# Fitting a nanobody to a calcineurin-like phosphoesterase domain

The site on this Coriobacteriia protein is chemically mixed. Its helices and loops offer methionines, a proline and aromatic rings alongside asparagines, acidic side chains and exposed backbone. A binder has to cover the nonpolar patches while supplying partners for the polar groups it buries.

Target sequence: MTNYYTSDLHLGHANIIKLCNRPFHTVEEMDHALIDNWNARVHRDDHVYIVGDFSFRSKRPVSDYFDKLAGHKHLIIGNHDGSWMRNFDLEAFFESVDNELMIVDRNRHVIMNHYPLMTFPRKSYLVYGHIHNDKPASYWPVLKTYEHALNASVEVNGYMPVTLDELITNNAMWRSDEA

Starting nanobody: QVQLVESGGGLVQAGGSLRLSCAASGNISNAYKMGWYRQTPGSQRELVATIEAYKNNFAGNTNYVDSVKGRFTISGDNAKNTVYLQMSSLKPEDTAVYYCNLKTYAGGGVPGGEYWGQGTQVTVSS

Here is the predicted structure of the unmutated complex.
Amino acid sequence: MTNYYTSDLHLGHANIIKLCNRPFHTVEEMDHALIDNWNARVHRDDHVYIVGDFSFRSKRPVSDYFDKLAGHKHLIIGNHDGSWMRNFDLEAFFESVDNELMIVDRNRHVIMNHYPLMTFPRKSYLVYGHIHNDKPASYWPVLKTYEHALNASVEVNGYMPVTLDELITNNAMWRSDEA
Amino acid sequence: QVQLVESGGGLVQAGGSLRLSCAASGNISNAYKMGWYRQTPGSQRELVATIEAYKNNFAGNTNYVDSVKGRFTISGDNAKNTVYLQMSSLKPEDTAVYYCNLKTYAGGGVPGGEYWGQGTQVTVSS
């Protein structure tokens, strides 16, 4: 049993490709790649924590994506999830649904919120999404100094679910990449 | 373990051309950016050109420092895990040690990281 983290998949959201410079030509290509990358790592008994914005503006029902994704799924609600959530039985798809969730991952405290929080409990990791690979000048100078604040967006993590250790590594590289 | 080996440097007259090669070995399936930097003695290493990658496909967006636009071209050969820098209309100010750089995500059995080659000298005589 392994815990994986991901965020801001934006399944079905064609415009996200251009907005975030994702390496795909069509929304169908993107969705296929995201699902394949997930299933290449995640096994039936593993847990995936989706730190919001699972799907947005898709022409397909969200159940089509869910039925293709392995493992136990946990949703932390993002700002784009509201519309599709109202039309589905969330408990049939997700083992948990929360606005903020705390877990213990191999003796490390992990707090998940869709938004990057400027404060969180000492000795914990914050796992967030929302900002994708953007570094907004208004708060990035502070956020970049928080080694324990970890961006789970697919753009920062190779478009695949990642473990906590991989998340830490990818974030260190992302924070240092100013070019 | 990822290793990068540069080749193709040397001495060339101003106005001439060289092609640098960077061969990557090891597991590079998570590569997301590959590129060339250069350094002269007493200066910091500067970006020359980058190419974005996905799943061993070095065909994403390219980026160039202004001083080389129109003269240098970065490209990839996915079959050889190799990235090239074609340098044309070379000037004496292009004289430097050129370094290959590769960035990979952690995940899927790859530890992630930033990797550098040993460098190759390019000298442009007037």

Residues are numbered sequentially along each chain, without an antibody numbering scheme. All structures and binding effects here are computed, and none has been tested by experiment.

At the start, the binder's Y54 (CDR2) lies against target P23, F24 and Y159, while its Y105 (CDR3) covers target V156–G158 and N170. Binder K33 and K103 form salt bridges with target D177, and binder E52 and N61 hydrogen-bond to target N21. Each variant is compared with the working design, the best one so far. Mutations always refer to the binder.

## 1. N30F, K103R, G107P

This variant is predicted to bind more weakly. F30 in CDR1 and P107 in CDR3 both settle against target M160, which the old residues only grazed. R103 stays on target M173 but lacks the lysine's salt bridge to D177. That loss may outweigh the added nonpolar contact, although the mutations cannot be judged separately.

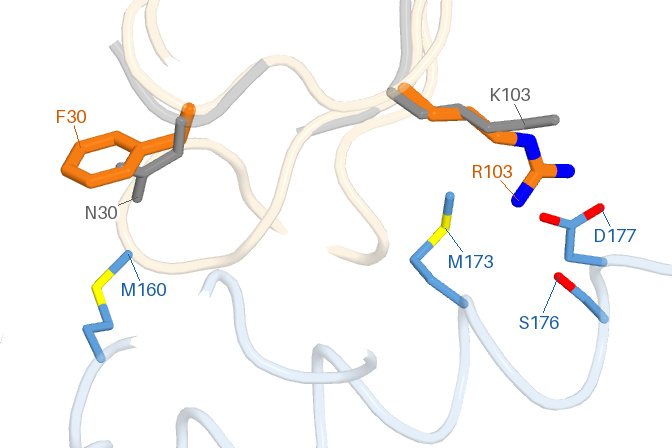
K103R and N30F with target M160, M173 and D177, with old side chains in gray, new ones in orange and target residues in blue. These views use one predicted model apiece and draw its polar contacts as dashes; the text goes by what most predictions agree on, which may be fewer bonds.

## 2. E52N, A106Y, G108D

The variant falls far behind in the prediction, and no reliable binding arrangement emerges. In the working design, E52 hydrogen-bonds to target N21, and the small A106 sits against target E166 and T169. A tyrosine may not fit there, and aspartate at 108 could be repelled by target E166. Both explanations are conjecture.

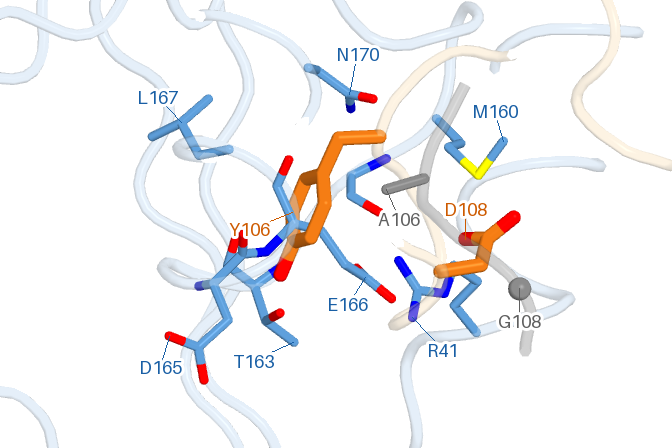
A106Y and G108D laid onto the earlier design's pose, with target residues including R41, M160, E166 and N170.

## 3. Y54V, K103T, Y105F

These mutations are predicted to impair binding severely, leaving the nanobody's placement uncertain. They remove the ring that covers target P23, F24 and Y159, a charge that pairs with target D177, and the hydroxyl that presumably bonds to the backbone of target E155. Any of these losses could contribute.

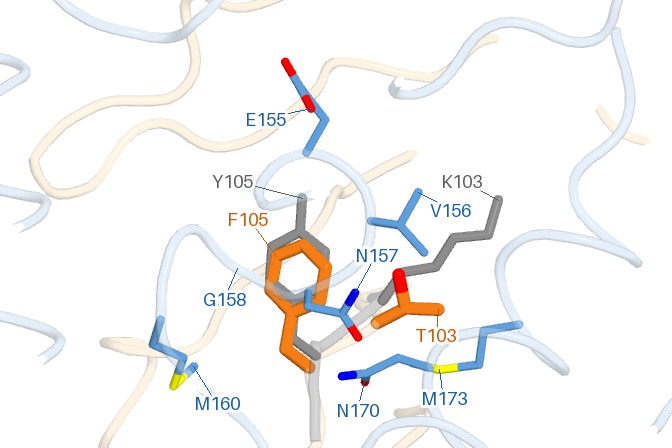
Y105F and K103T with target E155–G158, N170 and M173.

## 4. N30I

Predicted binding is essentially unchanged. Isoleucine rests against target M160, which asparagine only brushed, so extra nonpolar contact at this CDR1 position seems to be worth little alone. The working design keeps N30.

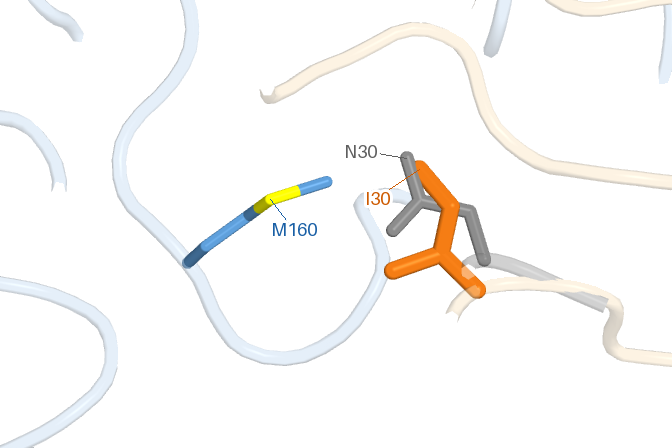
N30I beside target M160.

## 5. K55T, Y105D, G108Y

Affinity is expected to drop sharply, and the model finds no dependable docking. K55 had hydrogen-bonded to target N37, which the shorter threonine may not reach. Aspartate at 105 replaces a broad ring with a negative charge near target E155, plausibly a poor exchange, while position 108 gains considerable bulk.

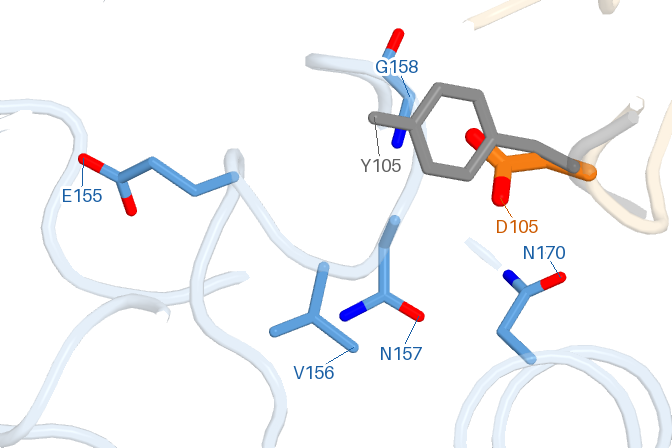
Y105D with target E155–G158 and N170.

## 6. G108S

The modelled interface improves, and this variant becomes the working design. Like glycine, serine makes only glancing contact with target R41, M160 and E166, so the contacts do not explain the gain. It may restrain a glycine-rich stretch of CDR3.

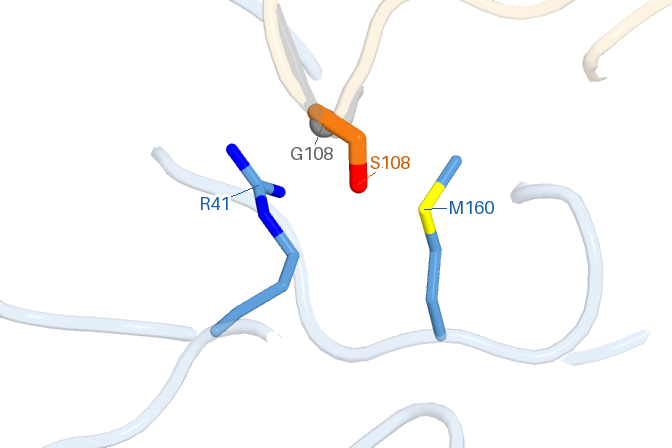
G108S near target R41 and M160.

## 7. P111N

The prediction is about level with the working design. Both residues merely skim target T169, suggesting that this CDR3 position is peripheral. Elsewhere, binder K103 loses its salt bridge to target D177 with no evident net cost. P111 stays.

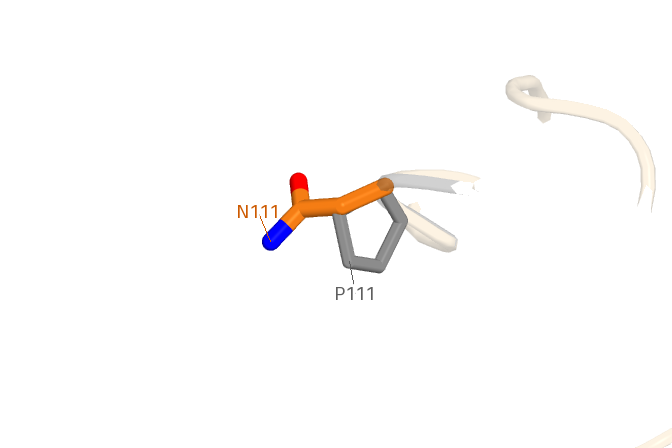
P111N, with no target residue close enough to be drawn.

## 8. K33R, K103R, Y105W

This combination is expected to enhance affinity, and all three mutations enter the working design. R33 in CDR1 preserves the salt bridge to target D177. R103 gives up its own, instead lying against D177 and hydrogen-bonding to the backbone of target M173. W105 loses the bond to target E155 but keeps the tyrosine's other contacts and reaches target W174.

A broader ring and arginine's branched hydrogen-bond donors plausibly suit this surface. K103R also appeared in variant 1, which came out behind, so any benefit may depend on its companions.

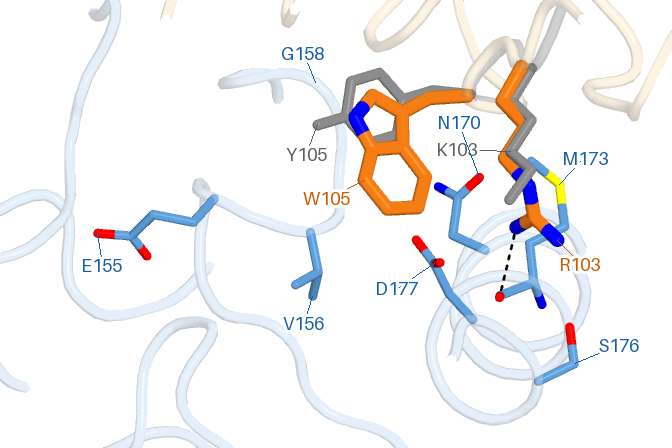
Y105W and K103R with target residues including E155, N170, M173 and D177.

## 9. Y54V

This single mutation is predicted to impair binding greatly. Valine retains contact with target P23 but loses F24, Y159 and the hydrogen bond to N37. Tyrosine apparently does two jobs, spanning a nonpolar patch with its ring and offering a polar tip, and valine is equipped for neither. This loss may also account for much of the outcome in variant 3.

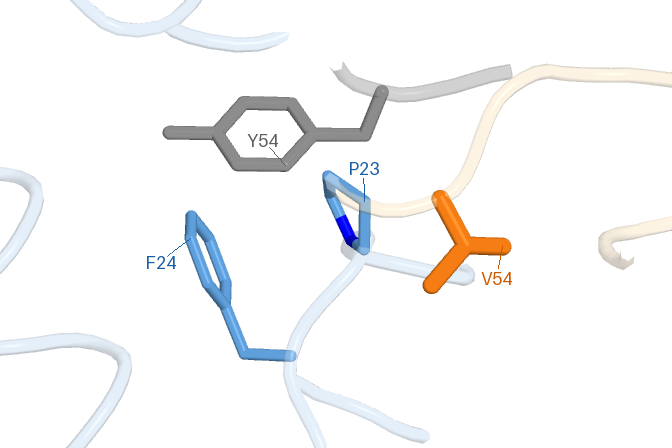
Y54V with target P23 and F24, the old binder laid onto the new pose.

## 10. Y54D, T104L, W105T

The modelled interface deteriorates badly. D54 hardly reaches target P23, T105 holds only target N157 and G158, and L104 has no consistent partner where threonine grazed target M173. Binder Y32 also loses its packing with M173, and K55 its bond to target N37. Removing both large rings probably leaves too little surface in contact.

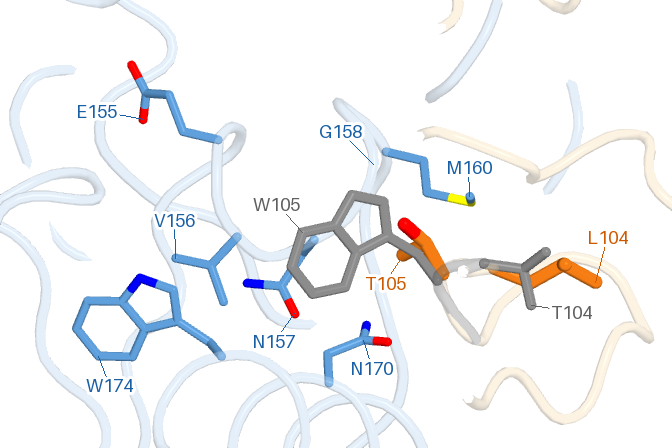
W105T and T104L with target residues including V156–G158, N170 and W174.

## 11. Y54L, W105F, P111I

The variant is predicted to bind much more weakly. F105 keeps most of the tryptophan's contacts, missing target W174, and I111 stays at the fringe near target T169. L54, like valine, contacts only target P23. Position 54 is therefore the likeliest cause, suggesting that hydrophobicity alone cannot replace tyrosine.

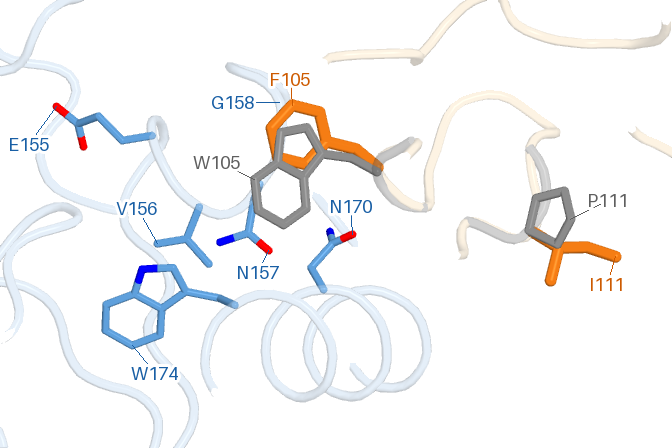
W105F and P111I with target V156–G158, N170 and W174.

## 12. N30E, N56G, T104Q

This variant comes out ahead in the prediction and becomes the working design. E30 lies against target M160, presumably through its methylene groups. Position 56 in CDR2 still has no lasting target contact, and Q104, like threonine, only brushes target M173.

Binder K55 switches its hydrogen bond from target N37 to the backbone of target G158. The neighbouring glycine may permit this shift, but no mutation is isolated. Contact with M160 brought no gain in variant 4, so it is a doubtful explanation by itself.

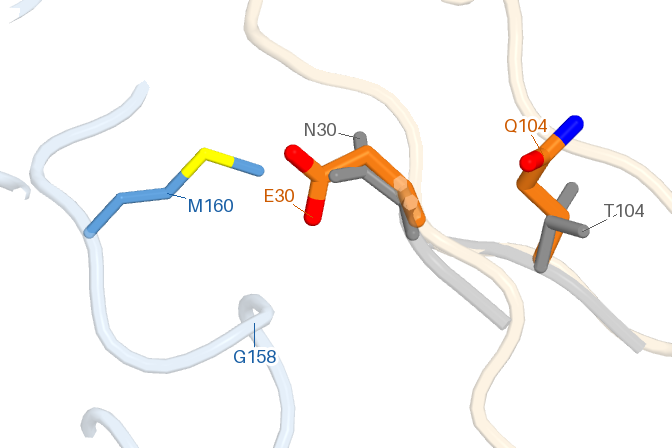
N30E and T104Q with target G158 and M160.

## 13. Y32F, R33K, R103K

A large reduction in affinity is expected. Both lysines form salt bridges with target D177, but F32 loses the tyrosine's light contact with target M173 and D177.

The binder also seems to shift. Its E30 leaves target M160, and its E52 trades the bond to target N21 for contact with P23. Its Y54 leaves target Y159 while pressing against target A33 and N37. The salt bridges apparently cannot offset this rearrangement.

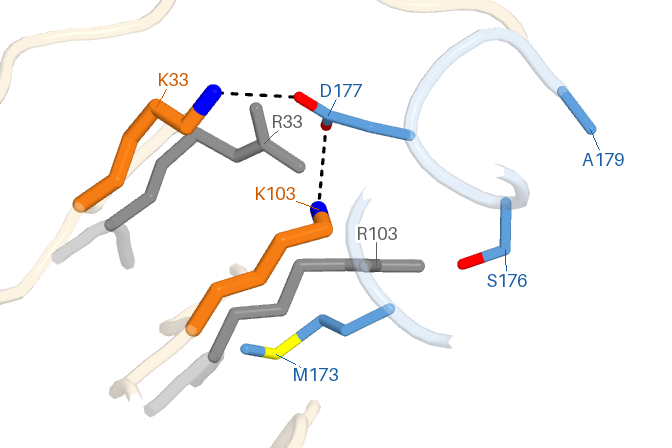
R103K and R33K with target M173, S176, D177 and A179.

## 14. R33K, R103K, W105Y

Reversing the mutations of variant 8 is predicted to weaken binding. K33 keeps the salt bridge to target D177, K103 regains one, and Y105 recovers the bond to the backbone of target E155. However, positions 103 and 105 both lose target M173, which the tryptophan contacts in the current working design. Binder K55 also loses its bond to target G158. The result again supports the arginines and tryptophan as a set.

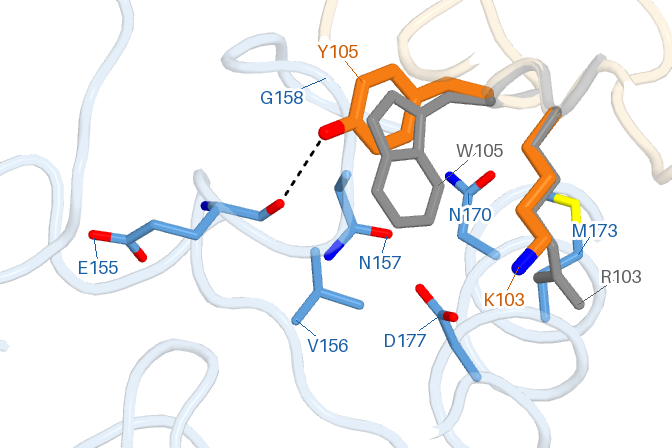
W105Y and R103K with target residues including E155, N170, M173 and D177.

## 15. R103F, S108F, P111V

The prediction puts this variant far behind. F108 gains contact with target N37, A40, R41 and M160, while V111 remains marginal. F103 cannot donate a side-chain hydrogen bond to the backbone of target M173 and no longer lies against D177. Binder K55 loses its bond to target G158 too. The new packing seems a poor trade for these polar interactions.

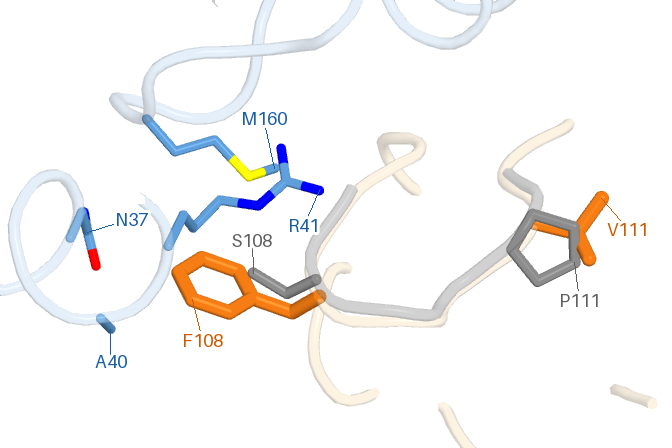
S108F and P111V with target N37, A40, R41 and M160.

## 16. R33F, R103H, A106M

Binding is predicted to be greatly impaired, with no trustworthy model of the complex. Both arginines facing target D177 give way to residues with little or no positive charge. Methionine may also crowd target E166 and T169, disturbing the hydrogen bond from the backbone of residue 106 to target N170.

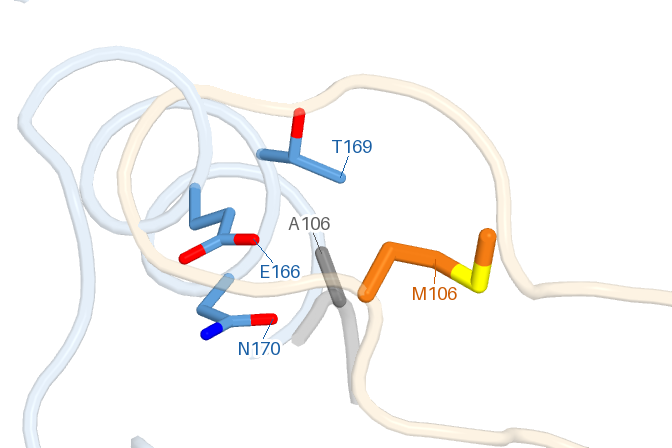
A106M laid onto the earlier design's pose, with target E166, T169 and N170.

## 17. E52H, G107Y, G113M

This variant is expected to bind far more weakly, and its position on the target is unresolved. Histidine replaces the glutamate that bonded to target N21. The two CDR3 glycines had only light contacts, G107 with target R41, M160 and E166, and G113 with target M173. They may provide clearance or flexibility that large side chains remove.

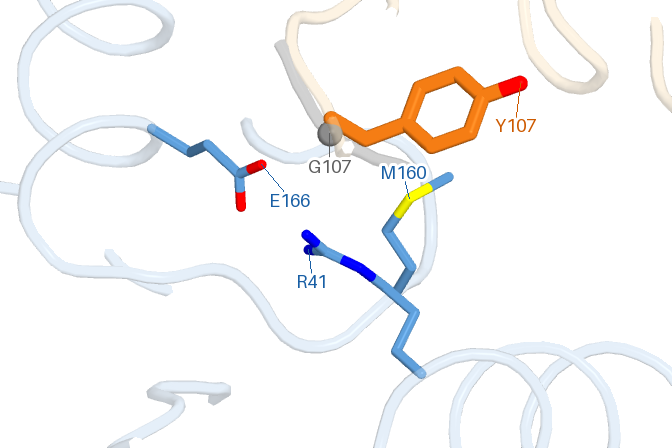
G107Y with target R41, M160 and E166.

## The resulting design

The best design is variant 12, which carries N30E, K33R, N56G, K103R, T104Q, Y105W and G108S. It is predicted to bind far more tightly than the starting nanobody, and its interface is modelled with confidence.

Final nanobody: QVQLVESGGGLVQAGGSLRLSCAASGNISEAYRMGWYRQTPGSQRELVATIEAYKGNFAGNTNYVDSVKGRFTISGDNAKNTVYLQMSSLKPEDTAVYYCNLRQWAGSGVPGGEYWGQGTQVTVSS

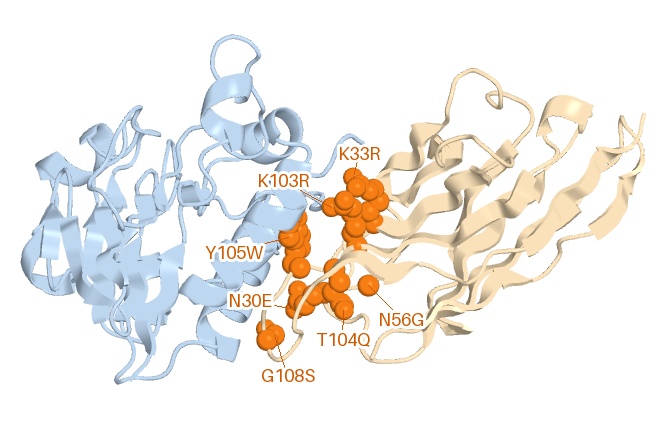
The final complex, with the target in pale blue, the binder in pale orange and side chains that differ from the start as orange spheres.

## What this target wants from a binder

The predictions favor two aromatic anchors. The clearest is tyrosine at binder position 54, covering target P23, F24 and Y159 and hydrogen-bonding to N37. The other is a large ring at 105, spanning target V156–G158, N170 and M173. Tryptophan there does best in company with arginines at 33 and 103, which supply a salt bridge to target D177 and a hydrogen bond to the backbone of M173.

Around these, the favored design keeps binder E52 and N61 bonded to target N21, and K55 bonded to the backbone of target G158. A small alanine at 106 fits against target E166 and T169, with its backbone bonded to N170. Serine is preferred to glycine at 108, and E30, G56 and Q104 are supported as a group. Positions 30 and 111 each tolerate a lone substitution.

The predictions argue most directly against replacing Y54 with a smaller aliphatic residue. With less certainty, because these changes came in combinations, they also disfavor shrinking 105, removing the positive charges near target D177, replacing E52 or Y32, and adding bulk at 106–108.